The target was glyoxalase from Brevibacillus laterosporus.

Target sequence: MKRFKVTVQREDVYIIELNELLFSEDWMKQFREEFYDFHTLEQHAEHIAQLRARFGGGRLEGYGVPLINGKTQNFYDHPEAGININIVSEDEECDAYTEELK

Starting nanobody, numbered sequentially along the chain: EVQLVESGGGLVQPGRSLTLSCAASGFTISSYVMGWYRQAPGKQRELVAAISGSGANYADSVKGRFTISRDNAKNSIYLQMNSLRPEDTALYYCAAYKYPDLPDYWGQGTQVTVSS

Folding the sequences together gives this model.
């Protein structure tokens, strides 16, 4: 058996916008019961960015389908969006570094 | 068929009160975040109140004057609007959120006009 250590590097940068009226304490309590022990909008913003980076576009578990760069899919959707992911940069091609293990 | 139907809008004088109602059909509101939006002429639509479980949140512009409530047995939400001002003039919409991304359902709106 030949073994290789492969390191993949990716740096993604986002600006996450959250409507605090929709991230109520009751909603956050429900989220803590179903998913993770988050108590702040910052923790939710960090998690959303991680989900985007890990899974790409589409539905994010517990959050629905966020806007991307303020883009909407329906009439009247800018002001009613609870989550907007502004993509500053995504390193989709990723660098990889390989070392054979002895 | 899913519907949200708003009612209770009208023309009122400043300082008066109105109660808006939103009746939901085709789904059960108890598992949703329900909200009231408004859109004034030439302005973007804004969320003025939202209710989830027993908790409610309000935009700063309406705190202390508006009260959102929910009646799960009637599958309806309400917006009690007190001390109305000309700047409250808008088309008021009911909306339902499963997640805090975008509304799953919208109503058609009910007009509130506050004028002397």
């Amino acid at each position: 058996m030949k073994r290789f250590k492969v390191t993949v590097q990716r740096e993604d940068v986002y600006i996450i916008e959250l409507n605090e009226l929709l991230f109520s304490e009751d909603w956050m309590k429900q989220f803590r019961e179903e998913f993770y022990d988050f108590h702040t909008l910052e923790q939710h913003a960090e998690h959303i960015a991680q989900l985007r980076a890990r899974f790409g576009g589409g539905r994010l578990e517990g959050y629905g389908v966020p806007l991307i760069n303020g883009k909407t899919q329906n009439f009247y959707d800018h002001p009613e969006a609870g989550i907007n992911i502004n993509i500053v940069s995504e390193d989709e091609e990723c660098d990889a570094y390989t070392e054979e293990l002895k | 068929e899913v519907q949200l139907v708003e009612s209770g809008g009208g023309l009122v004088q400043p300082g008066r009160s109105l109660t808006l109602s939103c009746a939901a059909s085709g789904f059960t509101i108890s598992s949703y975040v329900m909200g009231w939006y408004r859109q004034a002429p030439g302005k973007q639509r804004e969320l003025v109140a939202a209710i989830s479980g027993s908790g409610a949140n309000y935009a700063d512009s309406v705190k202390g004057r508006f009260t959102i409530s929910r009646d799960n047995a009637k599958n309806s939400i309400y917006l009690q609007m007190n001390s109305l001002r000309p700047e409250d003039t808008a088309l008021y919409y009911c909306a339902a959120y499963k997640y805090p991304d975008l509304p799953d359902y919208w109503g058609q709106g009910t007009q509130v006009t506050v004028s002397s």

All structures and binding outcomes described here were computed, and none was measured experimentally.

The V33I/N57K design was predicted to perform better against the target than the starting nanobody. In CDR1, Val33 had only grazed target Leu22, whereas the larger Ile33 rested against target Trp27. In CDR2, Lys57 gave up the hydrogen bond from Asn57 to the backbone of target Leu21 but lay along target Leu21 and Ser24. Added packing at either position could explain the gain, and the design became the current lead.

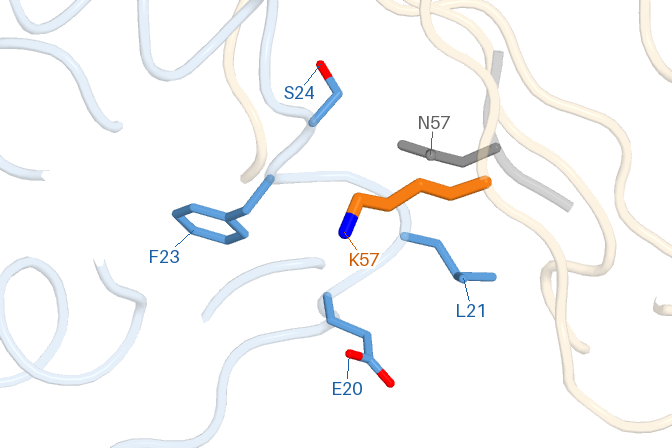
N57K beside target Glu20, Leu21, Phe23 and Ser24, with the old side chain gray, the new one orange and target residues blue. Here and below, any dashes link polar atoms that lie close in one sampled model; the text follows the consensus of the predictions, so the two can differ.

For Y97S, predicted binding was greatly weakened relative to the current lead. Tyr97 in CDR3 had packed against target Leu22 and hydrogen-bonded to the backbone of target Glu80. The variant could not be placed reliably, but serine is probably too short to serve either role.

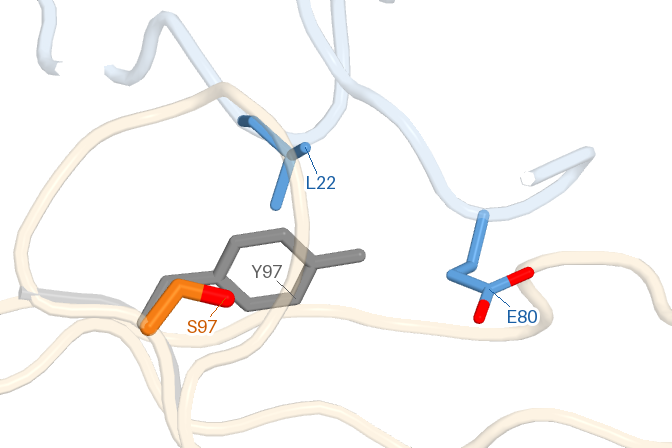
Y97S, overlaid on the earlier design's pose, with target Leu22 and Glu80.

Modelled binding by the Y97P design trailed far behind that of the current lead, and no dependable complex emerged. Proline lacks the aromatic ring and hydroxyl with which tyrosine spanned target Leu22 and Glu80, and it may also have distorted the base of CDR3.

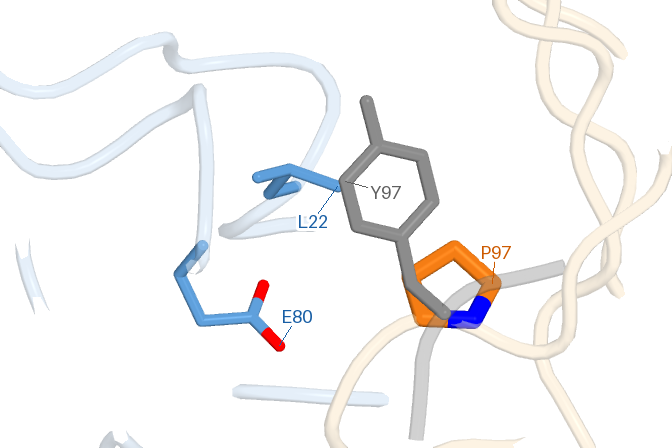
Y97P with target Leu22 and Glu80.

In the model, Y97I appeared to leave the nanobody much worse at binding, with its placement uncertain. Isoleucine is hydrophobic, but its side chain cannot hydrogen-bond to target Glu80, which suggested that nonpolar character alone was insufficient here.

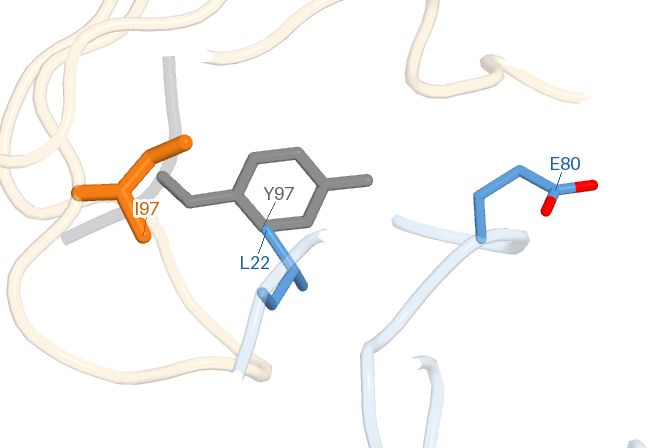
Y97I near target Leu22 and Glu80.

Once G55E/Y97K was introduced, the nanobody became a far weaker predicted binder, without a trustworthy pose. In the current lead, the backbone of CDR2 Gly55 had hydrogen-bonded to target Asp26. Removing Tyr97 from the binder could account for the decline by itself, so the effect of Glu55 remained unknown.

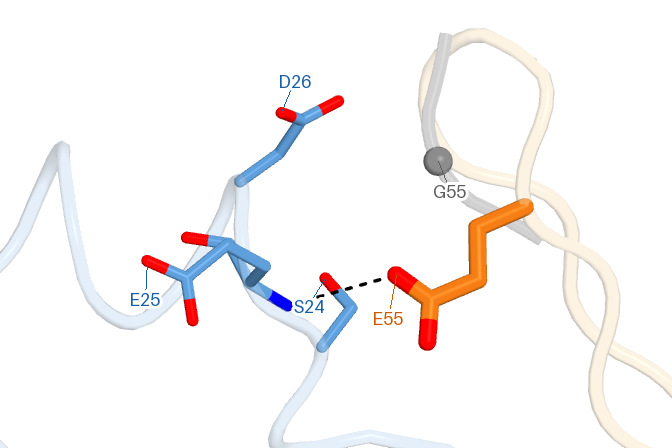
G55E with target Ser24, Glu25 and Asp26.

The S52T design performed far worse than the current lead in the prediction. Ser52 in CDR2 had made only glancing contact with target Ser24, Asp26 and Trp27, which did not explain so large a loss. Threonine's extra methyl group may have crowded the site, but there was no reliable structure to confirm this.

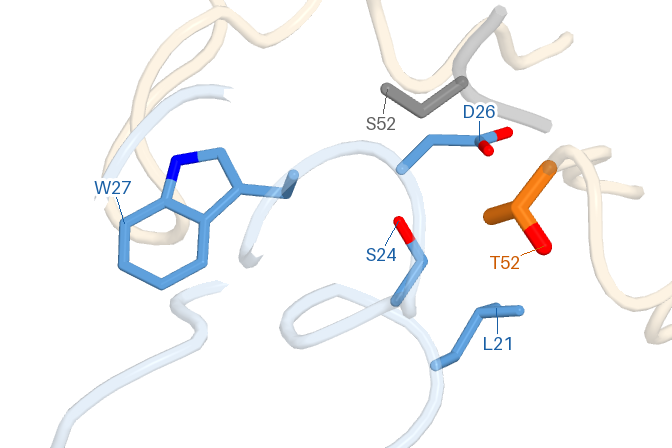
S52T among target Leu21, Ser24, Asp26 and Trp27.

For K57Y/D101N, computed binding fell sharply relative to the current lead, and the binding mode was unresolved. Lys57 of the binder had lain against target Leu21 and Ser24, while CDR3 Asp101 had packed along target Tyr63 to Val65 and hydrogen-bonded to the backbone of target Val65 and Gly82. Either the bulky ring at 57 or the amide at 101 could have been responsible.

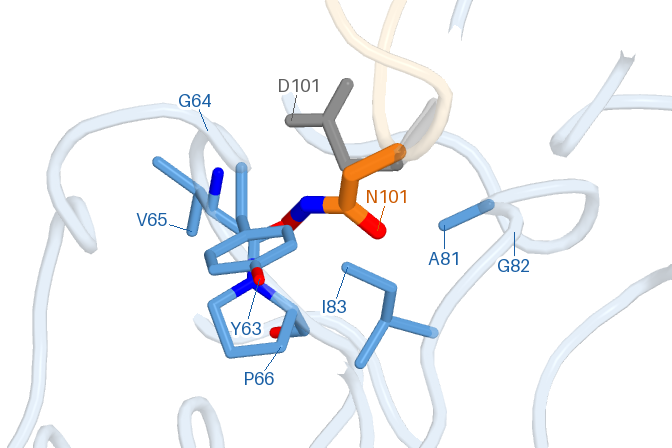
D101N beside target Tyr63 to Pro66 and Ala81 to Ile83.

Predicted binding by the G55D/D101S design surpassed that of the current lead. Where Gly55 had offered a backbone bond to target Asp26, Asp55 touched target Ser24 and bonded to the backbone of target Glu25 and Asp26, at the start of a helix, where carboxylates are often favorable. Ser101 kept the bonds to target Val65 and Gly82, bonded to the backbone of target Tyr63 and reached target Ile83. Framework Arg45 shifted its salt bridge from target Glu80 to Asp77. The contributions of the two changes could not be separated, and both were carried forward.

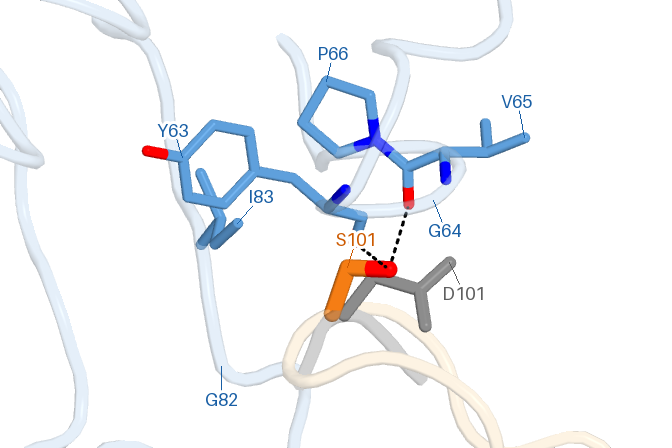
D101S with target Tyr63, Gly64, Val65, Gly82 and Ile83.

In the model, D55L/Y99H left the nanobody far worse at binding than the current lead. Leu55, with no polar side-chain atoms, lost the hydrogen bonds to target Glu25 and Asp26. In CDR3, Tyr99 had bonded to target Arg59 and covered target Gly62 to Gly64; the smaller His99 bonded to the Gly62 backbone but no longer reached Arg59 or Gly64. Either loss may have mattered.

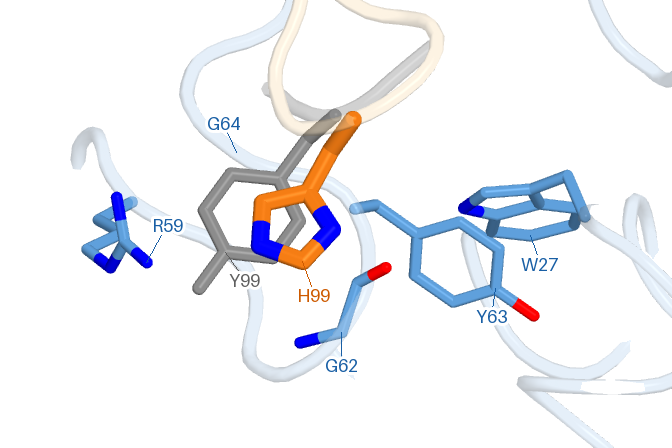
Y99H near target Trp27, Arg59 and Gly62 to Gly64.

With Y97I/P103A in place, the nanobody was expected to be a weaker binder. Ile97 scarcely reached target Leu22 and lacked the bond to target Glu80, while Ala103 in CDR3 lost the proline's contact with target Pro79. Both changes thus appeared to thin the interface, although the contacts did not establish why the penalty was milder than for Y97I on the earlier lead.

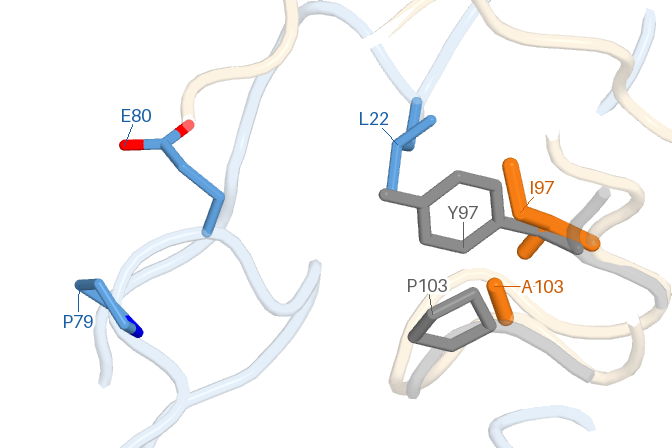
Y97I/P103A with target Leu22, Pro79 and Glu80.

The A59R/Y99S design was predicted to perform on par with the current lead and was not retained. The binder's new Arg59 in CDR2 formed a salt bridge with target Glu80, where alanine had merely brushed target Leu21. Ser99 kept only target Tyr63 from the tyrosine's broad footprint. A gain may have offset a loss, or neither change may have mattered much.

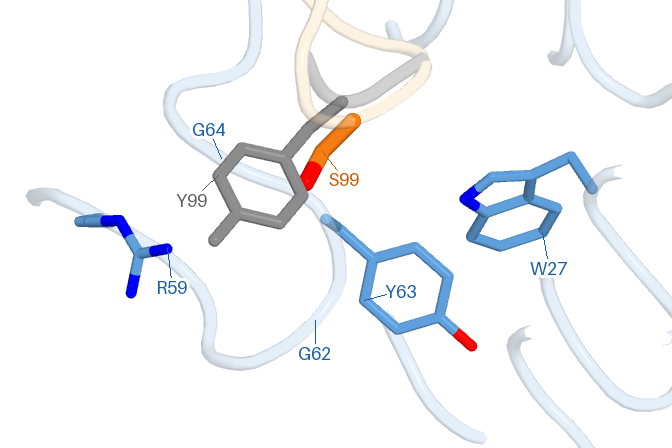
Y99S beside target Trp27, Arg59 and Gly62 to Gly64.

For Y97H/P100I, modelled binding was much weakened relative to the current lead. His97 still met target Leu22 but did not bond to target Glu80. Ile100 in CDR3 retained the proline's packing against target Leu22, Phe23 and Trp27 and added main-chain bonds to target Tyr63 and Gly82. The decline despite these additions was consistent with a need for tyrosine's reach at 97, although Ile100 may have contributed.

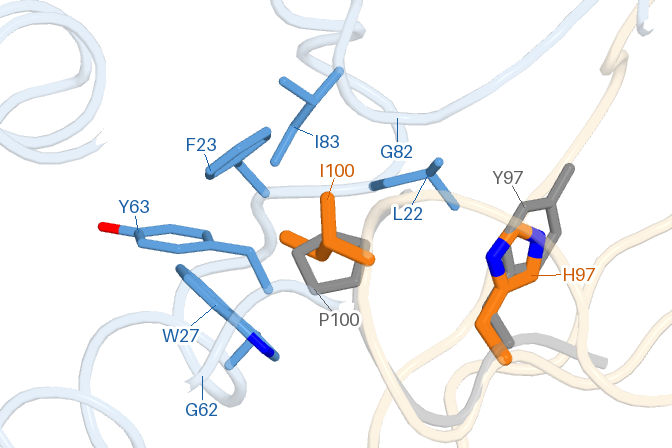
Y97H/P100I with target Leu22, Phe23, Trp27, Tyr63, Gly82 and Ile83.

Computed binding by the S101G design exceeded that of the current lead. Gly101 gave up serine's contacts with target Gly64, Val65 and Ile83 and paired its backbone with those of target Tyr63 and Gly82. Binder Pro100 gained a main-chain bond to target Gly82, and binder Arg45 regained its salt bridge with target Glu80. Glycine's small size and flexibility probably let CDR3 settle between the two target loops. This design became the current lead.

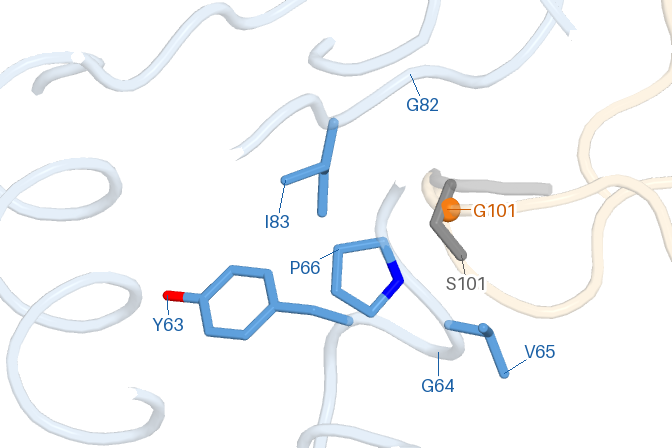
S101G with target Tyr63 to Pro66, Gly82 and Ile83.

In the model, A50W/Y97L appeared to make the nanobody far worse at binding. Trp50 in CDR2 extended the alanine's contact with target Leu21 to Leu22, but Leu97 hardly touched target Leu22 and lost the bond to target Glu80. Framework Tyr37 and Arg45 also lost interactions with that glutamate. The missing tyrosine was a likely cause, though Trp50 was not assessed alone.

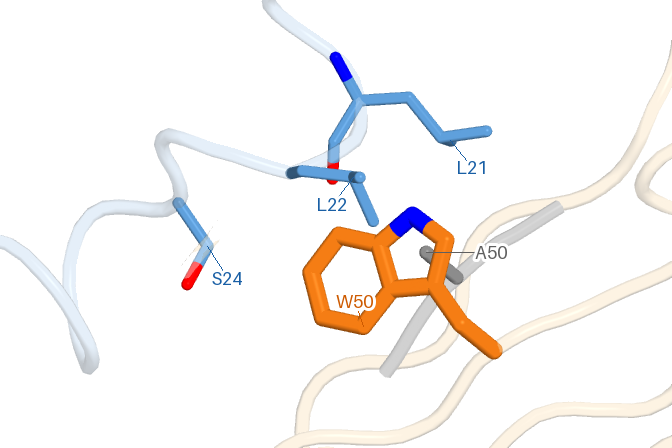
A50W near target Leu21, Leu22 and Ser24.

Once L102F was introduced, the nanobody became a weaker predicted binder. Like the leucine, Phe102 in CDR3 contacted target Val65, Thr72 and His78, but it exchanged target Ala81 for Pro79, and the salt bridge from binder Arg45 to target Glu80 disappeared. The larger, flat ring may have fitted these loops less well.

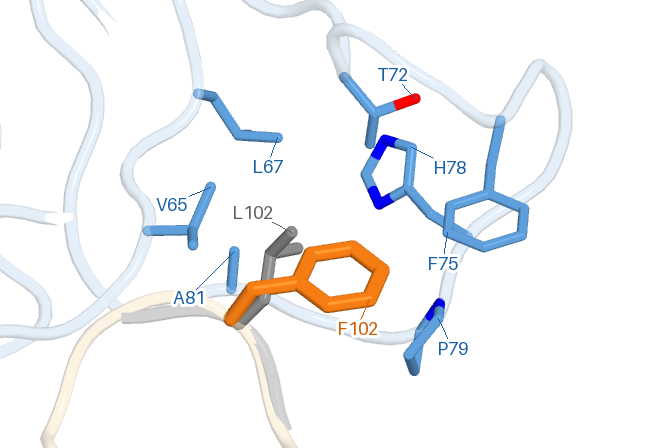
L102F among target Val65, Thr72, His78, Pro79 and Ala81.

The Y99L/G101M design was predicted to perform far worse than the current lead and gave no credible complex. It removed the ring that had covered target Arg59 and Gly62 to Gly64, and added a long side chain where binder Gly101 had paired with target Tyr63 and Gly82. Crowding at 101 was a plausible cause.

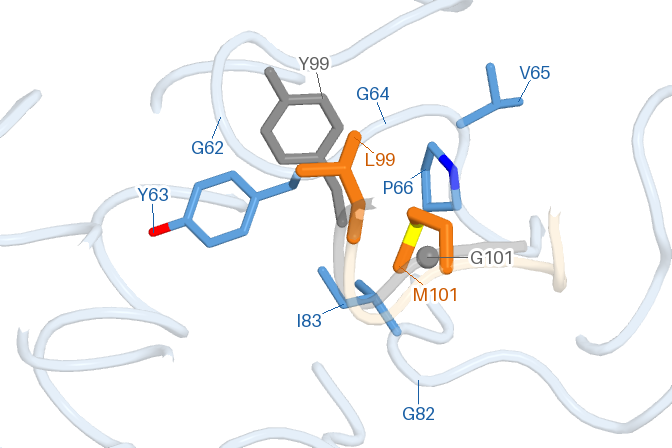
Y99L/G101M with target Gly62 to Pro66, Gly82 and Ile83.

For Y99L/G101L, expected binding was again greatly reduced, and the pose was uncertain. A branched leucine at 101 might likewise have obstructed backbone pairing with target Tyr63 and Gly82, but the shared Y99L change prevented a firm attribution.

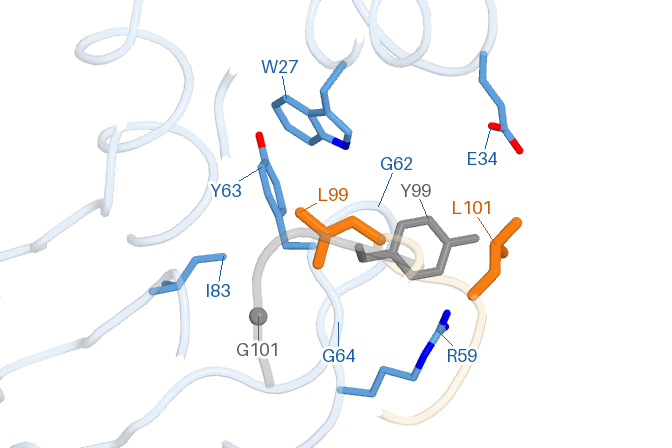
Y99L/G101L, overlaid on the earlier design's pose, with target Trp27, Arg59, Gly62 to Gly64 and Ile83.

Predicted binding by the P100I design trailed that of the current lead. Ile100 kept the proline's contacts with target Leu22, Phe23, Trp27 and Tyr63, and added target Ile83 and a main-chain bond to Tyr63. However, binder Lys57 lost touch with target Glu20, and binder Tyr99 with target Gly62. The local contacts did not explain the decline; proline's rigidity may have helped shape CDR3.

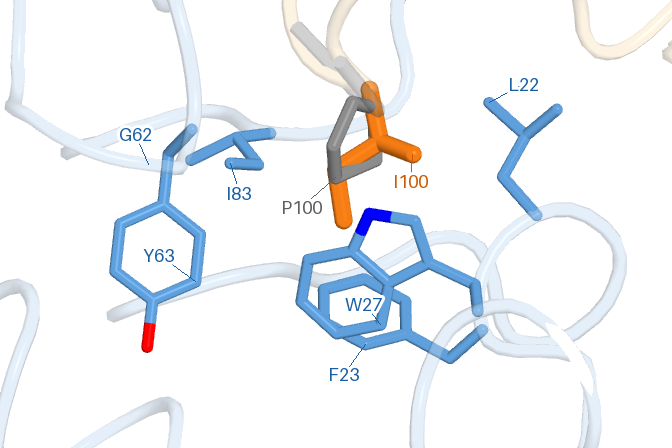
P100I beside target Leu22, Phe23, Trp27, Tyr63 and Ile83.

In the model, Y99R/G101M left the nanobody much worse at binding, with no reliable placement. Arginine at 99 could have been repelled by target Arg59, which the tyrosine had touched, and methionine again put bulk where glycine had lain against the target backbone. The two effects could not be distinguished.

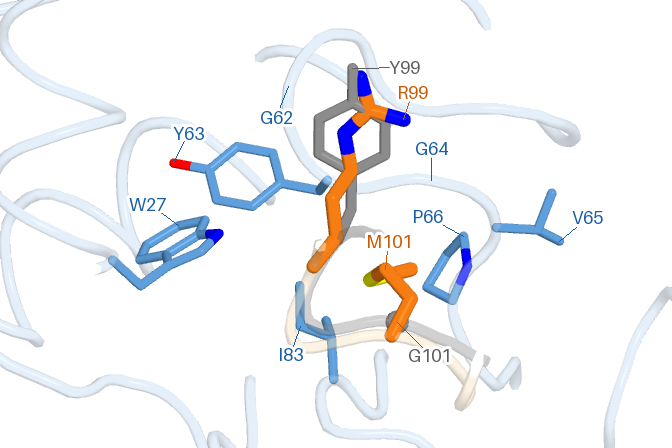
Y99R/G101M with target Trp27, Gly62 to Pro66 and Ile83.

The best design overall carried V33I/G55D/N57K/D101G. It ranked far above the starting nanobody in predicted binding, and its interface was modelled with moderate confidence.

Final sequence: EVQLVESGGGLVQPGRSLTLSCAASGFTISSYIMGWYRQAPGKQRELVAAISGSDAKYADSVKGRFTISRDNAKNSIYLQMNSLRPEDTALYYCAAYKYPGLPDYWGQGTQVTVSS

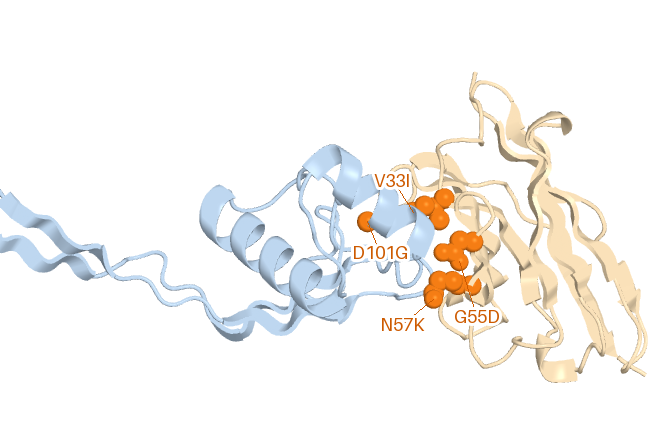
The whole final complex, with the target pale blue, the binder pale orange and side chains that differ from the start as orange spheres.

Taken together, the predictions favored an interface centered on CDR3. The clearest preference was for tyrosine at 97, spanning target Leu22 and the Glu80 backbone, as every design that replaced it fared worse. Single changes also favored proline over isoleucine at 100, against target Leu22, Phe23, Trp27 and Tyr63; glycine over serine at 101, for backbone pairing with target Tyr63 and Gly82; and leucine over phenylalanine at 102. Binder Tyr99 covered target Gly62 to Gly64, although serine was tolerated there alongside A59R.

Outside CDR3, the predictions favored a small serine at 52, beside target Asp26. Support came only from paired changes for a hydrophobic Ile33 on target Trp27, an acidic Asp55 at the start of the target helix, and a long Lys57 along target Glu20, Leu21 and Ser24. Framework Tyr37 and Arg45 engaged target Glu80, and framework Leu47 met target Leu21 and Leu22, but none was varied. The predictions argued most strongly against replacing Tyr97, placing threonine at 52, and combining a bulky residue at 101 with the loss of Tyr99.